# Designing a minibinder against a Pannonibacter cupin protein

The target is an (S)-ureidoglycine aminohydrolase cupin domain-containing protein from Pannonibacter, or possibly one domain of it. Its site combines strands, loops and helices, with aromatic side chains bordered by charged ones.

Target sequence: MALIENGSIGKPQDGGSATQENRSGSATPAFRYATLNTAAMRSAPIRPEWIIEGTPQARLASLSTGTNGWSSTDHWECTAGTFHWHFFWDETVLFLEGEVHITDEAGNTYEGRPGVSMLFPAGTRAVWHVPVYVRKIAFNRRPMPWTVSFLMKVSARLGRLFGRG

Starting binder, 73 residues: GAEELADLVETLLEEGKKNAALLFAAYLYDRARQKDPDSPMVEAAEDVMSEIVAKGRVNRKRLLEVIRYVFEN

Structure prediction before any mutation:
């Protein structure tokens, strides 16, 4: 959701979280470690043309980025308001605090409350209504295109054919 | 070149392959941010993604500007 507004792309250590750097000297593979800290979040304004009502103020902390930048995990919060949201990649959320009412393009309404998980498929959009406040974790991932999956399979087969040549 | 990539995106959208077009636009966005997160081309890339989601179409001039920024600079 707010990933588009965050400046952390392409920098695996620059997720806006100091906890990413408290591990050094790790053996392979290195795990990513982060704790939730609302004081570490930075302003991540909602596109003005998406705002329907109120003055919702969104904030974001980037917790981690996956291999090759295909995925990310973010901590996000937003104050009261109503706004459109376009989902540019698959986004799975787990709501942690507060509530939100989400309406899909078909008019179905879903309630986000602590403990609820939702997946928003890439290429969809919704209306979010935050009555007071909401906070969530978001895991965003780009779907792997078939061409990339094919190339990975071909590369693995070639490695077997030419390994120990 | 840039014109061929824009043609590909438009062809994907005409064929109803919205998510393939969106994945390429997300790649453009990611690369634009890596070059300069404050560049106007980051916002232009966001606009491309938003148009694909909302309308299933792109503004060709804007798309070309982003493609050229990513691959030719």

The binder's second and third helices meet the target around Phe88 and Trp89, with target Arg47 and Arg142 at the edges. Each variant is compared with the reference, the best design so far, and its mutations are kept only if it improves on that design. All structures and outcomes here are computed rather than measured, and real binding may differ.

## 1. D47Y

Binder Asp47, in helix 3, forms a salt bridge with target Arg47 but lies near the like-charged Glu49. With D47Y, the binder is predicted to be weaker than the reference. No reliable pose emerges. In this background, the salt bridge may be worth more than relief from repulsion.

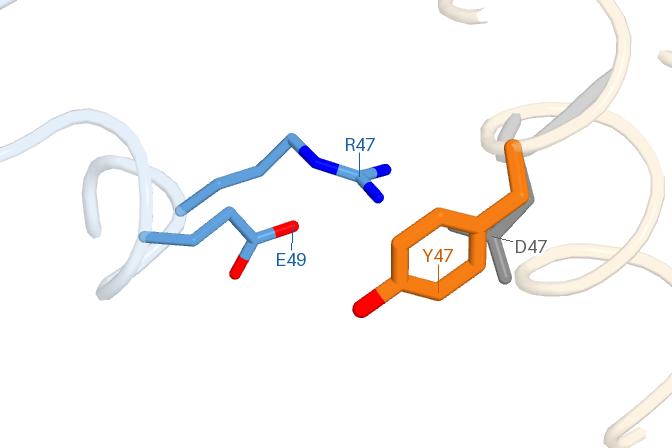
D47Y is shown with the old side chain in gray, the new one in orange, and target Arg47 and Glu49 in blue. Throughout, dashed lines are the polar contacts of just the one model drawn; some don't hold up in repeat predictions, and the text doesn't count them.

## 2. A54L

Binder Ala54, in helix 3, only grazes target His86 and Arg125. The A54L variant's predicted affinity decreases. Its placement is uncertain, but leucine may need more room than this spot offers.

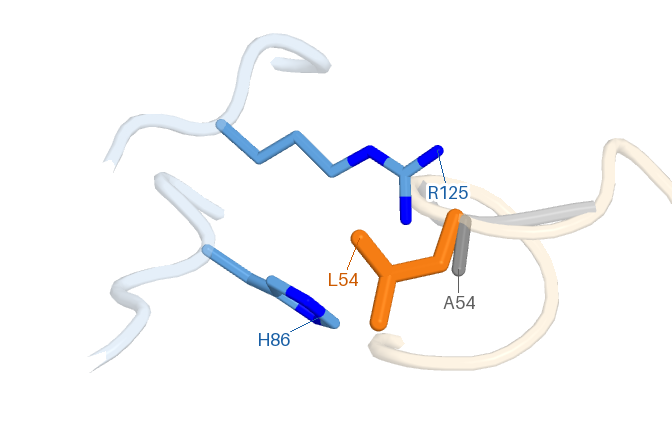
A54L is shown beside target His86 and Arg125.

## 3. D30T, E46K and S50T

Binder Asp30 and Glu46 form salt bridges with target Arg142 and Arg47, respectively, while binder Ser50 hydrogen-bonds to target His86 and rests against Phe88. Modeled together, D30T, E46K and S50T appear to impair binding. The pose is unresolved. Losing both acidic partners for the arginines is a plausible cause, though no mutation is isolated.

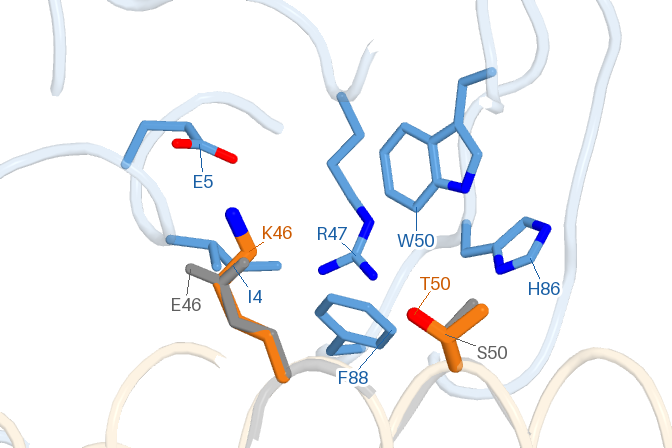
E46K and S50T are shown with target Arg47, Trp50, His86 and Phe88.

## 4. L22I

Binder Leu22, in helix 2, nestles against target Phe88 and Ala122. For L22I, the predicted binding verdict is unfavorable. The variant cannot be placed with confidence. Isoleucine matches leucine in size, so shape probably matters here.

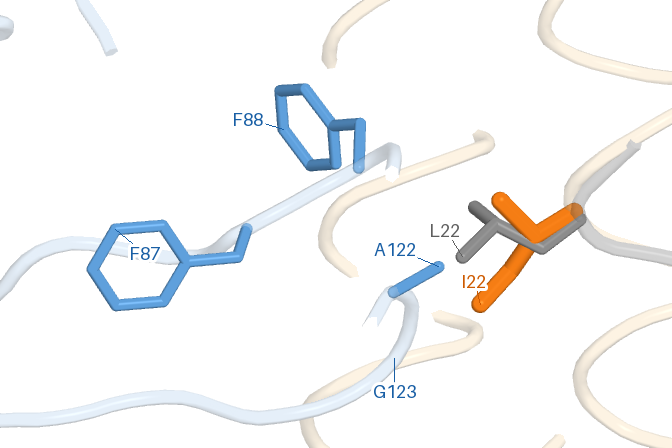
L22I is shown near target Phe88 and Ala122.

## 5. L23N and A26V

In helix 2, binder Leu23 touches target Arg142 and Pro145, and binder Ala26 touches target Trp89. The pair L23N and A26V is computed to stabilize binding, and this variant becomes the reference.

The pose shifts: Asn23 meets target Pro143, while Val26 reaches target Phe88, Trp89 and Arg142. Valine may fill space that alanine leaves empty, although either mutation could supply the gain.

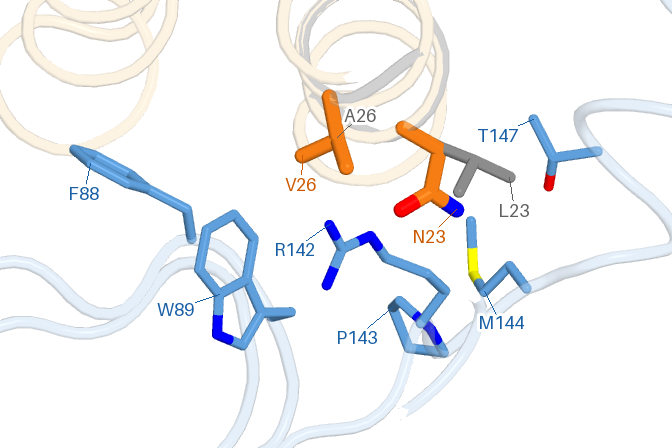
L23N and A26V are shown with target Phe88, Trp89, Arg142 and Pro143.

## 6. Y27F and E46F

Binder Tyr27 lies against target Met152, and binder Glu46 pairs with target Arg47. Within the binding region, Y27F and E46F are predicted to strongly disfavor binding. No dependable pose results. The salt bridge may be lost without compensation, but the missing tyrosine hydroxyl could also contribute.

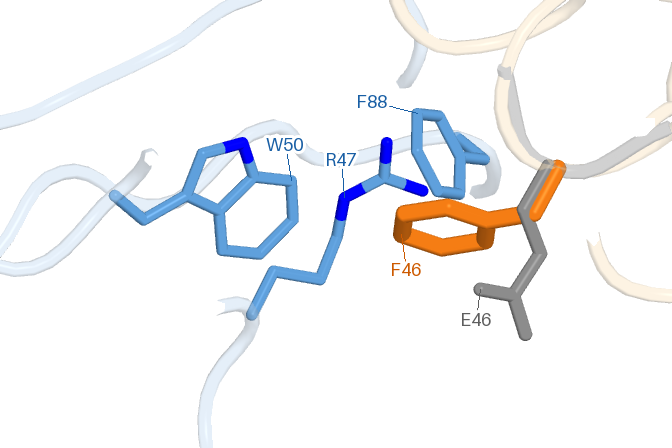
E46F is shown with target Arg47, Trp50 and Phe88.

## 7. M49V

Binder Met49, in helix 3, leans on target Phe88. With M49V, the binder is predicted to be much weaker than the reference. Its contacts are uncertain, but the shorter, branched valine may fail to reach the ring.

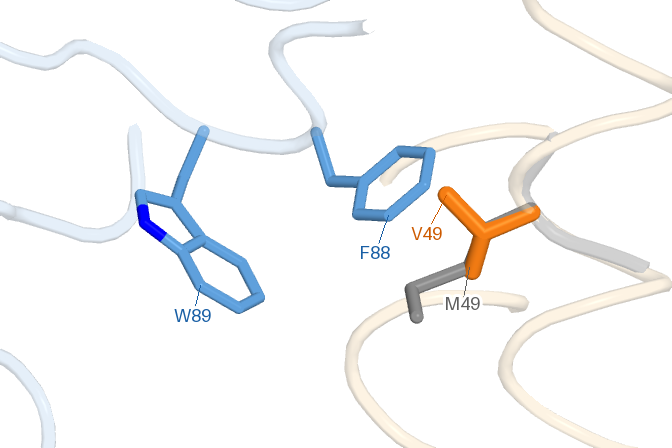
M49V is shown beside target Phe88 and Trp89.

## 8. R33K, E46W and D47Y

Binder Arg33 has no consistent partner in the reference, while binder Glu46 and Asp47 both pair with target Arg47. With R33K, E46W and D47Y, predicted affinity increases, and all three mutations enter the reference.

In a shifted pose, Trp46 lies against target Arg47, Trp50 and Phe88. Tyr47 hydrogen-bonds to target Arg47 and Glu49, and Lys33 to target Ser8. Binder Glu43 takes over the salt bridge to target Arg47. The broad indole ring plausibly adds packing while charge pairing survives, which may explain why D47Y fares differently here than alone.

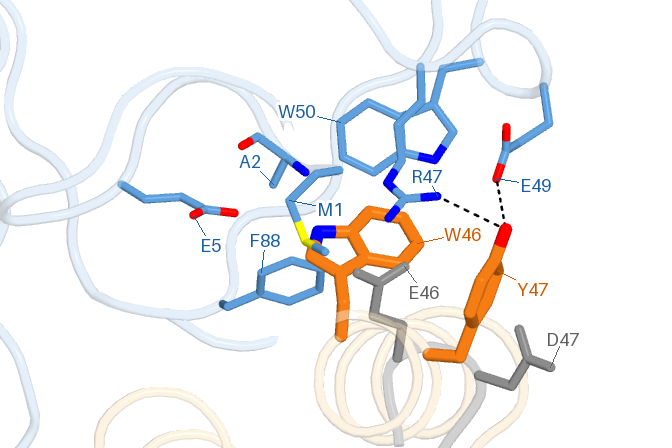
E46W and D47Y are shown with target Arg47, Glu49, Trp50 and Phe88.

## 9. Y47D

Binder Tyr47 now hydrogen-bonds to target Arg47 and Glu49. The reversal Y47D is modeled here, and it appears to impair binding. The restored aspartate finds no stable partner. Together with variant 1, this suggests that the preferred residue depends on its neighbors and the pose.

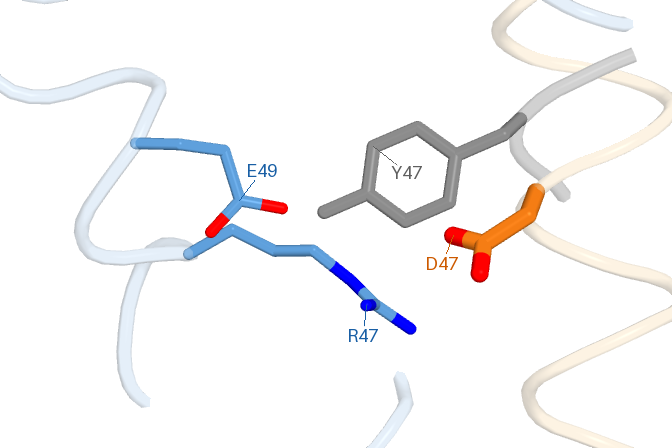
Y47D is shown beside target Arg47 and Glu49.

## 10. L22V

Binder Leu22 still contacts target Phe88 and Ala122. For L22V, the computed verdict on binding is strongly unfavorable. There is no trustworthy pose. Valine branches next to the backbone, as isoleucine does, and is smaller, so it probably fills this space poorly.

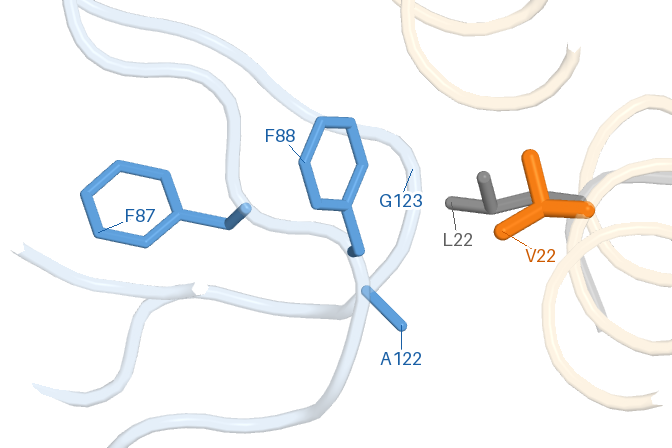
L22V is shown near target Phe88 and Ala122.

## 11. E4D, L8R and L22K

In binder helix 1, Glu4 touches target Arg164, and Leu8 touches target Leu151 and Ser155. Binder Leu22 sits against target Phe88 and Ala122. Together, E4D, L8R and L22K are predicted to greatly destabilize binding.

The binder adopts a different pose, with Asp4 and Arg8 lacking stable contacts and Lys22 hydrogen-bonding to the backbone of target Gly107. Placing charges at hydrophobic contacts probably undermines the previous arrangement.

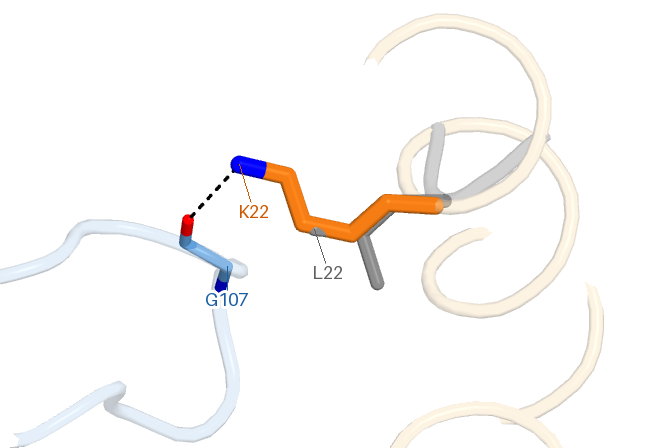
L22K is shown with target Gly107.

## 12. L5E and V53S

Binder Leu5 brushes target Ser155, while binder Val53 fits against target His86, Phe88 and Gly123. At this interface, L5E and V53S are expected to strongly disfavor binding.

Ser53 keeps the Phe88 contact and makes a backbone hydrogen bond to target Arg125. However, the pose shifts, and binder Lys18, Tyr47 and Ser50 lose hydrogen bonds to target Gly123, Glu49 and His86, respectively. Valine's packing may hold these in register, though L5E could share responsibility.

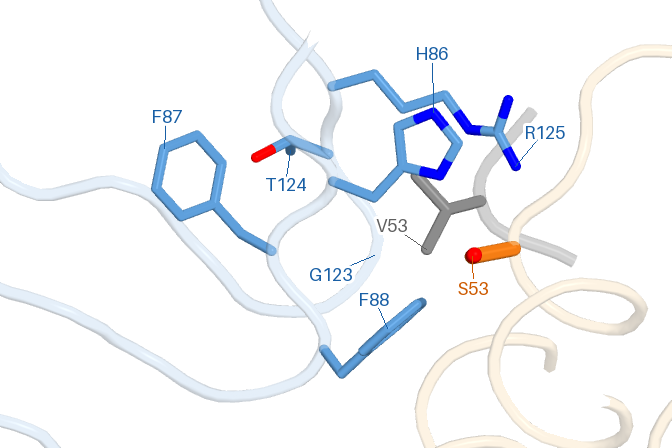
V53S is shown with target His86, Phe88, Gly123 and Arg125.

## 13. D38M, W46Y and S50N

Binder Asp38, in a loop, has no regular target contact. Binder Trp46 touches target Arg47, Trp50 and Phe88, and binder Ser50 engages target His86 and Phe88. With D38M, W46Y and S50N, predicted binding is comparable to the reference, which stays unchanged.

Met38 remains unengaged, Asn50 preserves serine's contacts, and Tyr46 keeps the packing while hydrogen-bonding to target Arg47 and Trp50. The pose shifts, and binder Tyr47 loses its bond to target Glu49, so gains and losses may cancel.

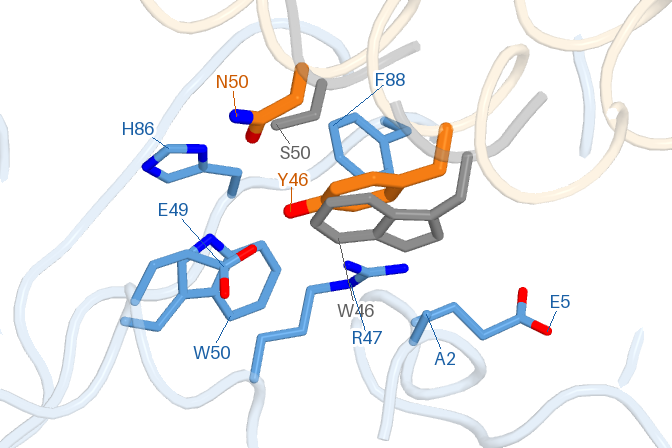
W46Y and S50N are shown with target Arg47, Trp50, His86 and Phe88.

## 14. Y27V

Binder Tyr27, in helix 2, now rests on target Val148. The Y27V variant's predicted affinity is maintained, and the mutation is not kept. Valine makes the same contact, so the ring seems dispensable. Binder Glu4 gains contact with target Phe162, and binder Leu8 with target Val154 and Leu158, without evident benefit.

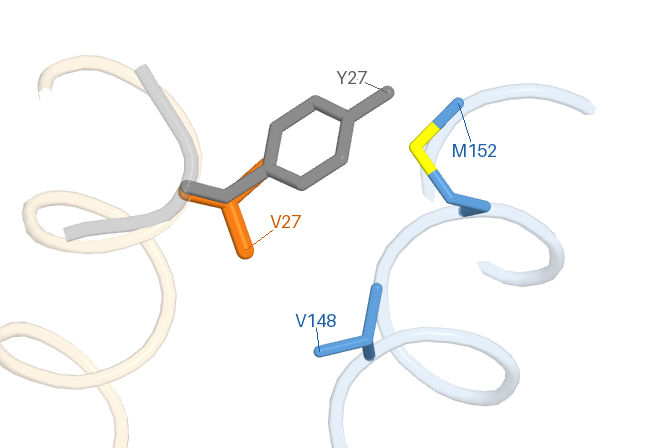
Y27V is shown beside target Val148 and Met152.

## 15. L22F

L22F puts a ring where binder Leu22 meets target Phe88 and Ala122. As modeled, it appears to impair binding severely. No convincing pose is found. Phenylalanine may be too bulky, again suggesting a space suited to leucine's shape.

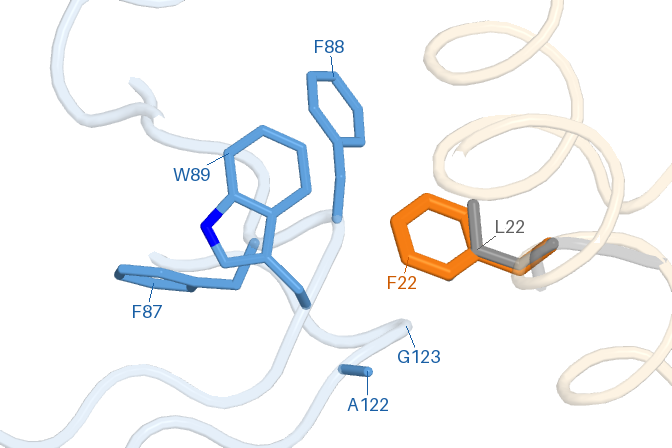
L22F is shown with target Phe88, Trp89 and Ala122.

## 16. S50D

Binder Ser50, in helix 3, hydrogen-bonds to target His86 and touches Phe88. For S50D, the predicted binding verdict is strongly favorable, and this variant becomes the reference.

Asp50 retains those contacts and adds a hydrogen bond to target Trp50. Its carboxylate can accept bonds from both ring systems, which probably ties these parts of the site to the binder. Elsewhere, binder Asn19 gains a hydrogen bond to the backbone of target Ala122.

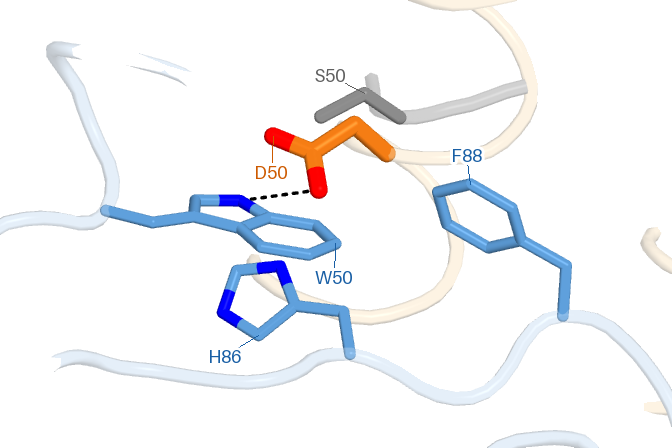
S50D is shown with target Trp50, His86 and Phe88.

## 17. F24L

Binder Phe24, in helix 2, makes only glancing contact with target Leu151. F24L is computed to be neutral for binding, so the reference stands. The pose shifts and Leu24 has no persistent target contact, suggesting a peripheral position.

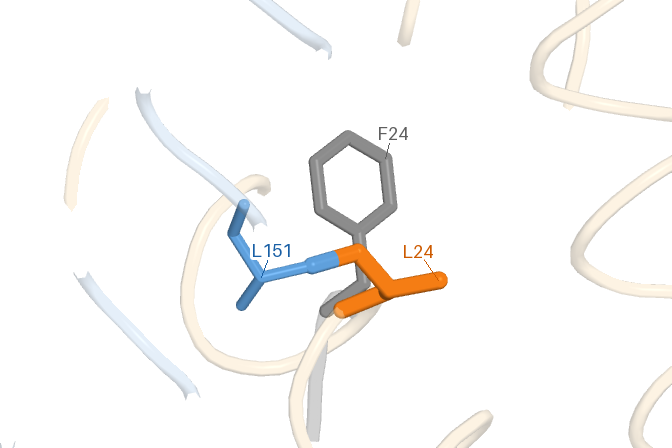
F24L is shown near target Leu151.

## 18. E43P, Y47F and D50E

Binder Glu43 pairs with target Arg47, binder Tyr47 hydrogen-bonds to target Glu49, and binder Asp50 to target Trp50 and His86. Within helix 3, E43P, Y47F and D50E are predicted to strongly disfavor binding.

Pro43 loses the salt bridge and Phe47 only skims target Arg47 and Glu49, while Glu50 retains aspartate's hydrogen bonds. The lost polar contacts, or proline's strain on the helix, may be responsible, though the longer glutamate cannot be excluded.

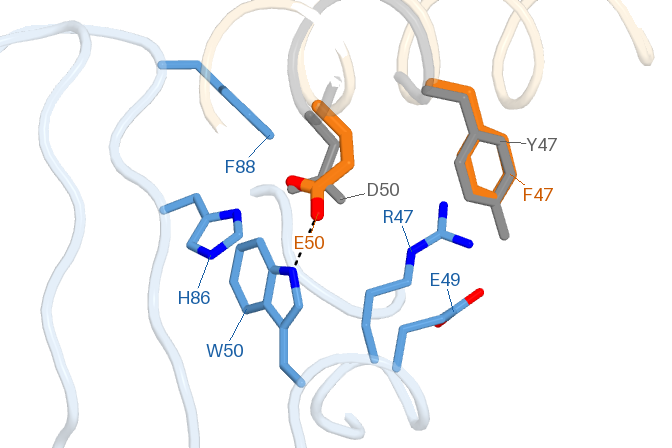
D50E and Y47F are shown with target Arg47, Glu49, Trp50 and His86.

## 19. N23V and V53Y

Binder Asn23 touches target Pro143, and binder Val53 sits among target His86, Phe88 and Gly123. With N23V and V53Y, the binder is predicted to be much weaker than the reference. Its position is uncertain. Tyrosine may overcrowd valine's niche, but its effect cannot be separated from that of N23V.

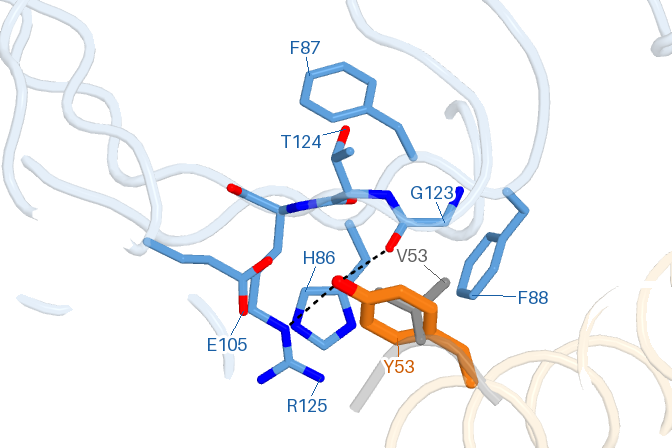
V53Y is shown with target His86, Phe88, Gly123 and Arg125.

## What this target wants from a binder

The best design is variant 16, which carries L23N, A26V, R33K, E46W, D47Y and S50D and is predicted to bind far better than the start, with a confidently modeled interface.

Final sequence: GAEELADLVETLLEEGKKNAALNFAVYLYDRAKQKDPDSPMVEAAWYVMDEIVAKGRVNRKRLLEVIRYVFEN

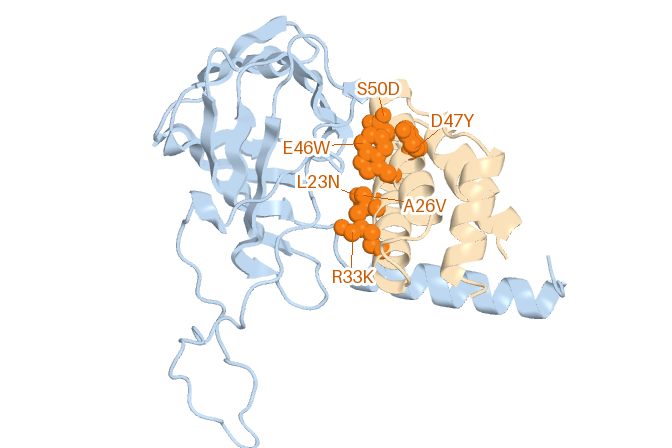
The final complex is shown with the target in pale blue, the binder in pale orange, and side chains that differ from the start as orange spheres.

The predictions favor a close hydrophobic fit around target Phe88, supplied by binder Leu22, Val26, Met49 and Val53, with tryptophan or perhaps tyrosine at position 46. The evidence is clearest for Leu22, where even similar side chains fare worse.

Around this core, they favor well-placed polar groups. Binder Asp50 links target Trp50 and His86, and binder Tyr47 meets target Glu49 once its neighbors suit it. Binder Asp30 and Glu43 pair with target Arg142 and Arg47, while binder Lys18 and Asn19 bond to the target backbone.

Binder positions 24 and 27 appear to tolerate smaller hydrophobic residues. The predictions argue against reshaping Leu22, shortening Met49 to valine or enlarging Ala54 to leucine. Less directly, through combined mutations, they also discourage replacing Val53, putting charges at hydrophobic contacts, introducing proline into helix 3 and leaving the target's Arg47 or Arg142 without an acidic partner.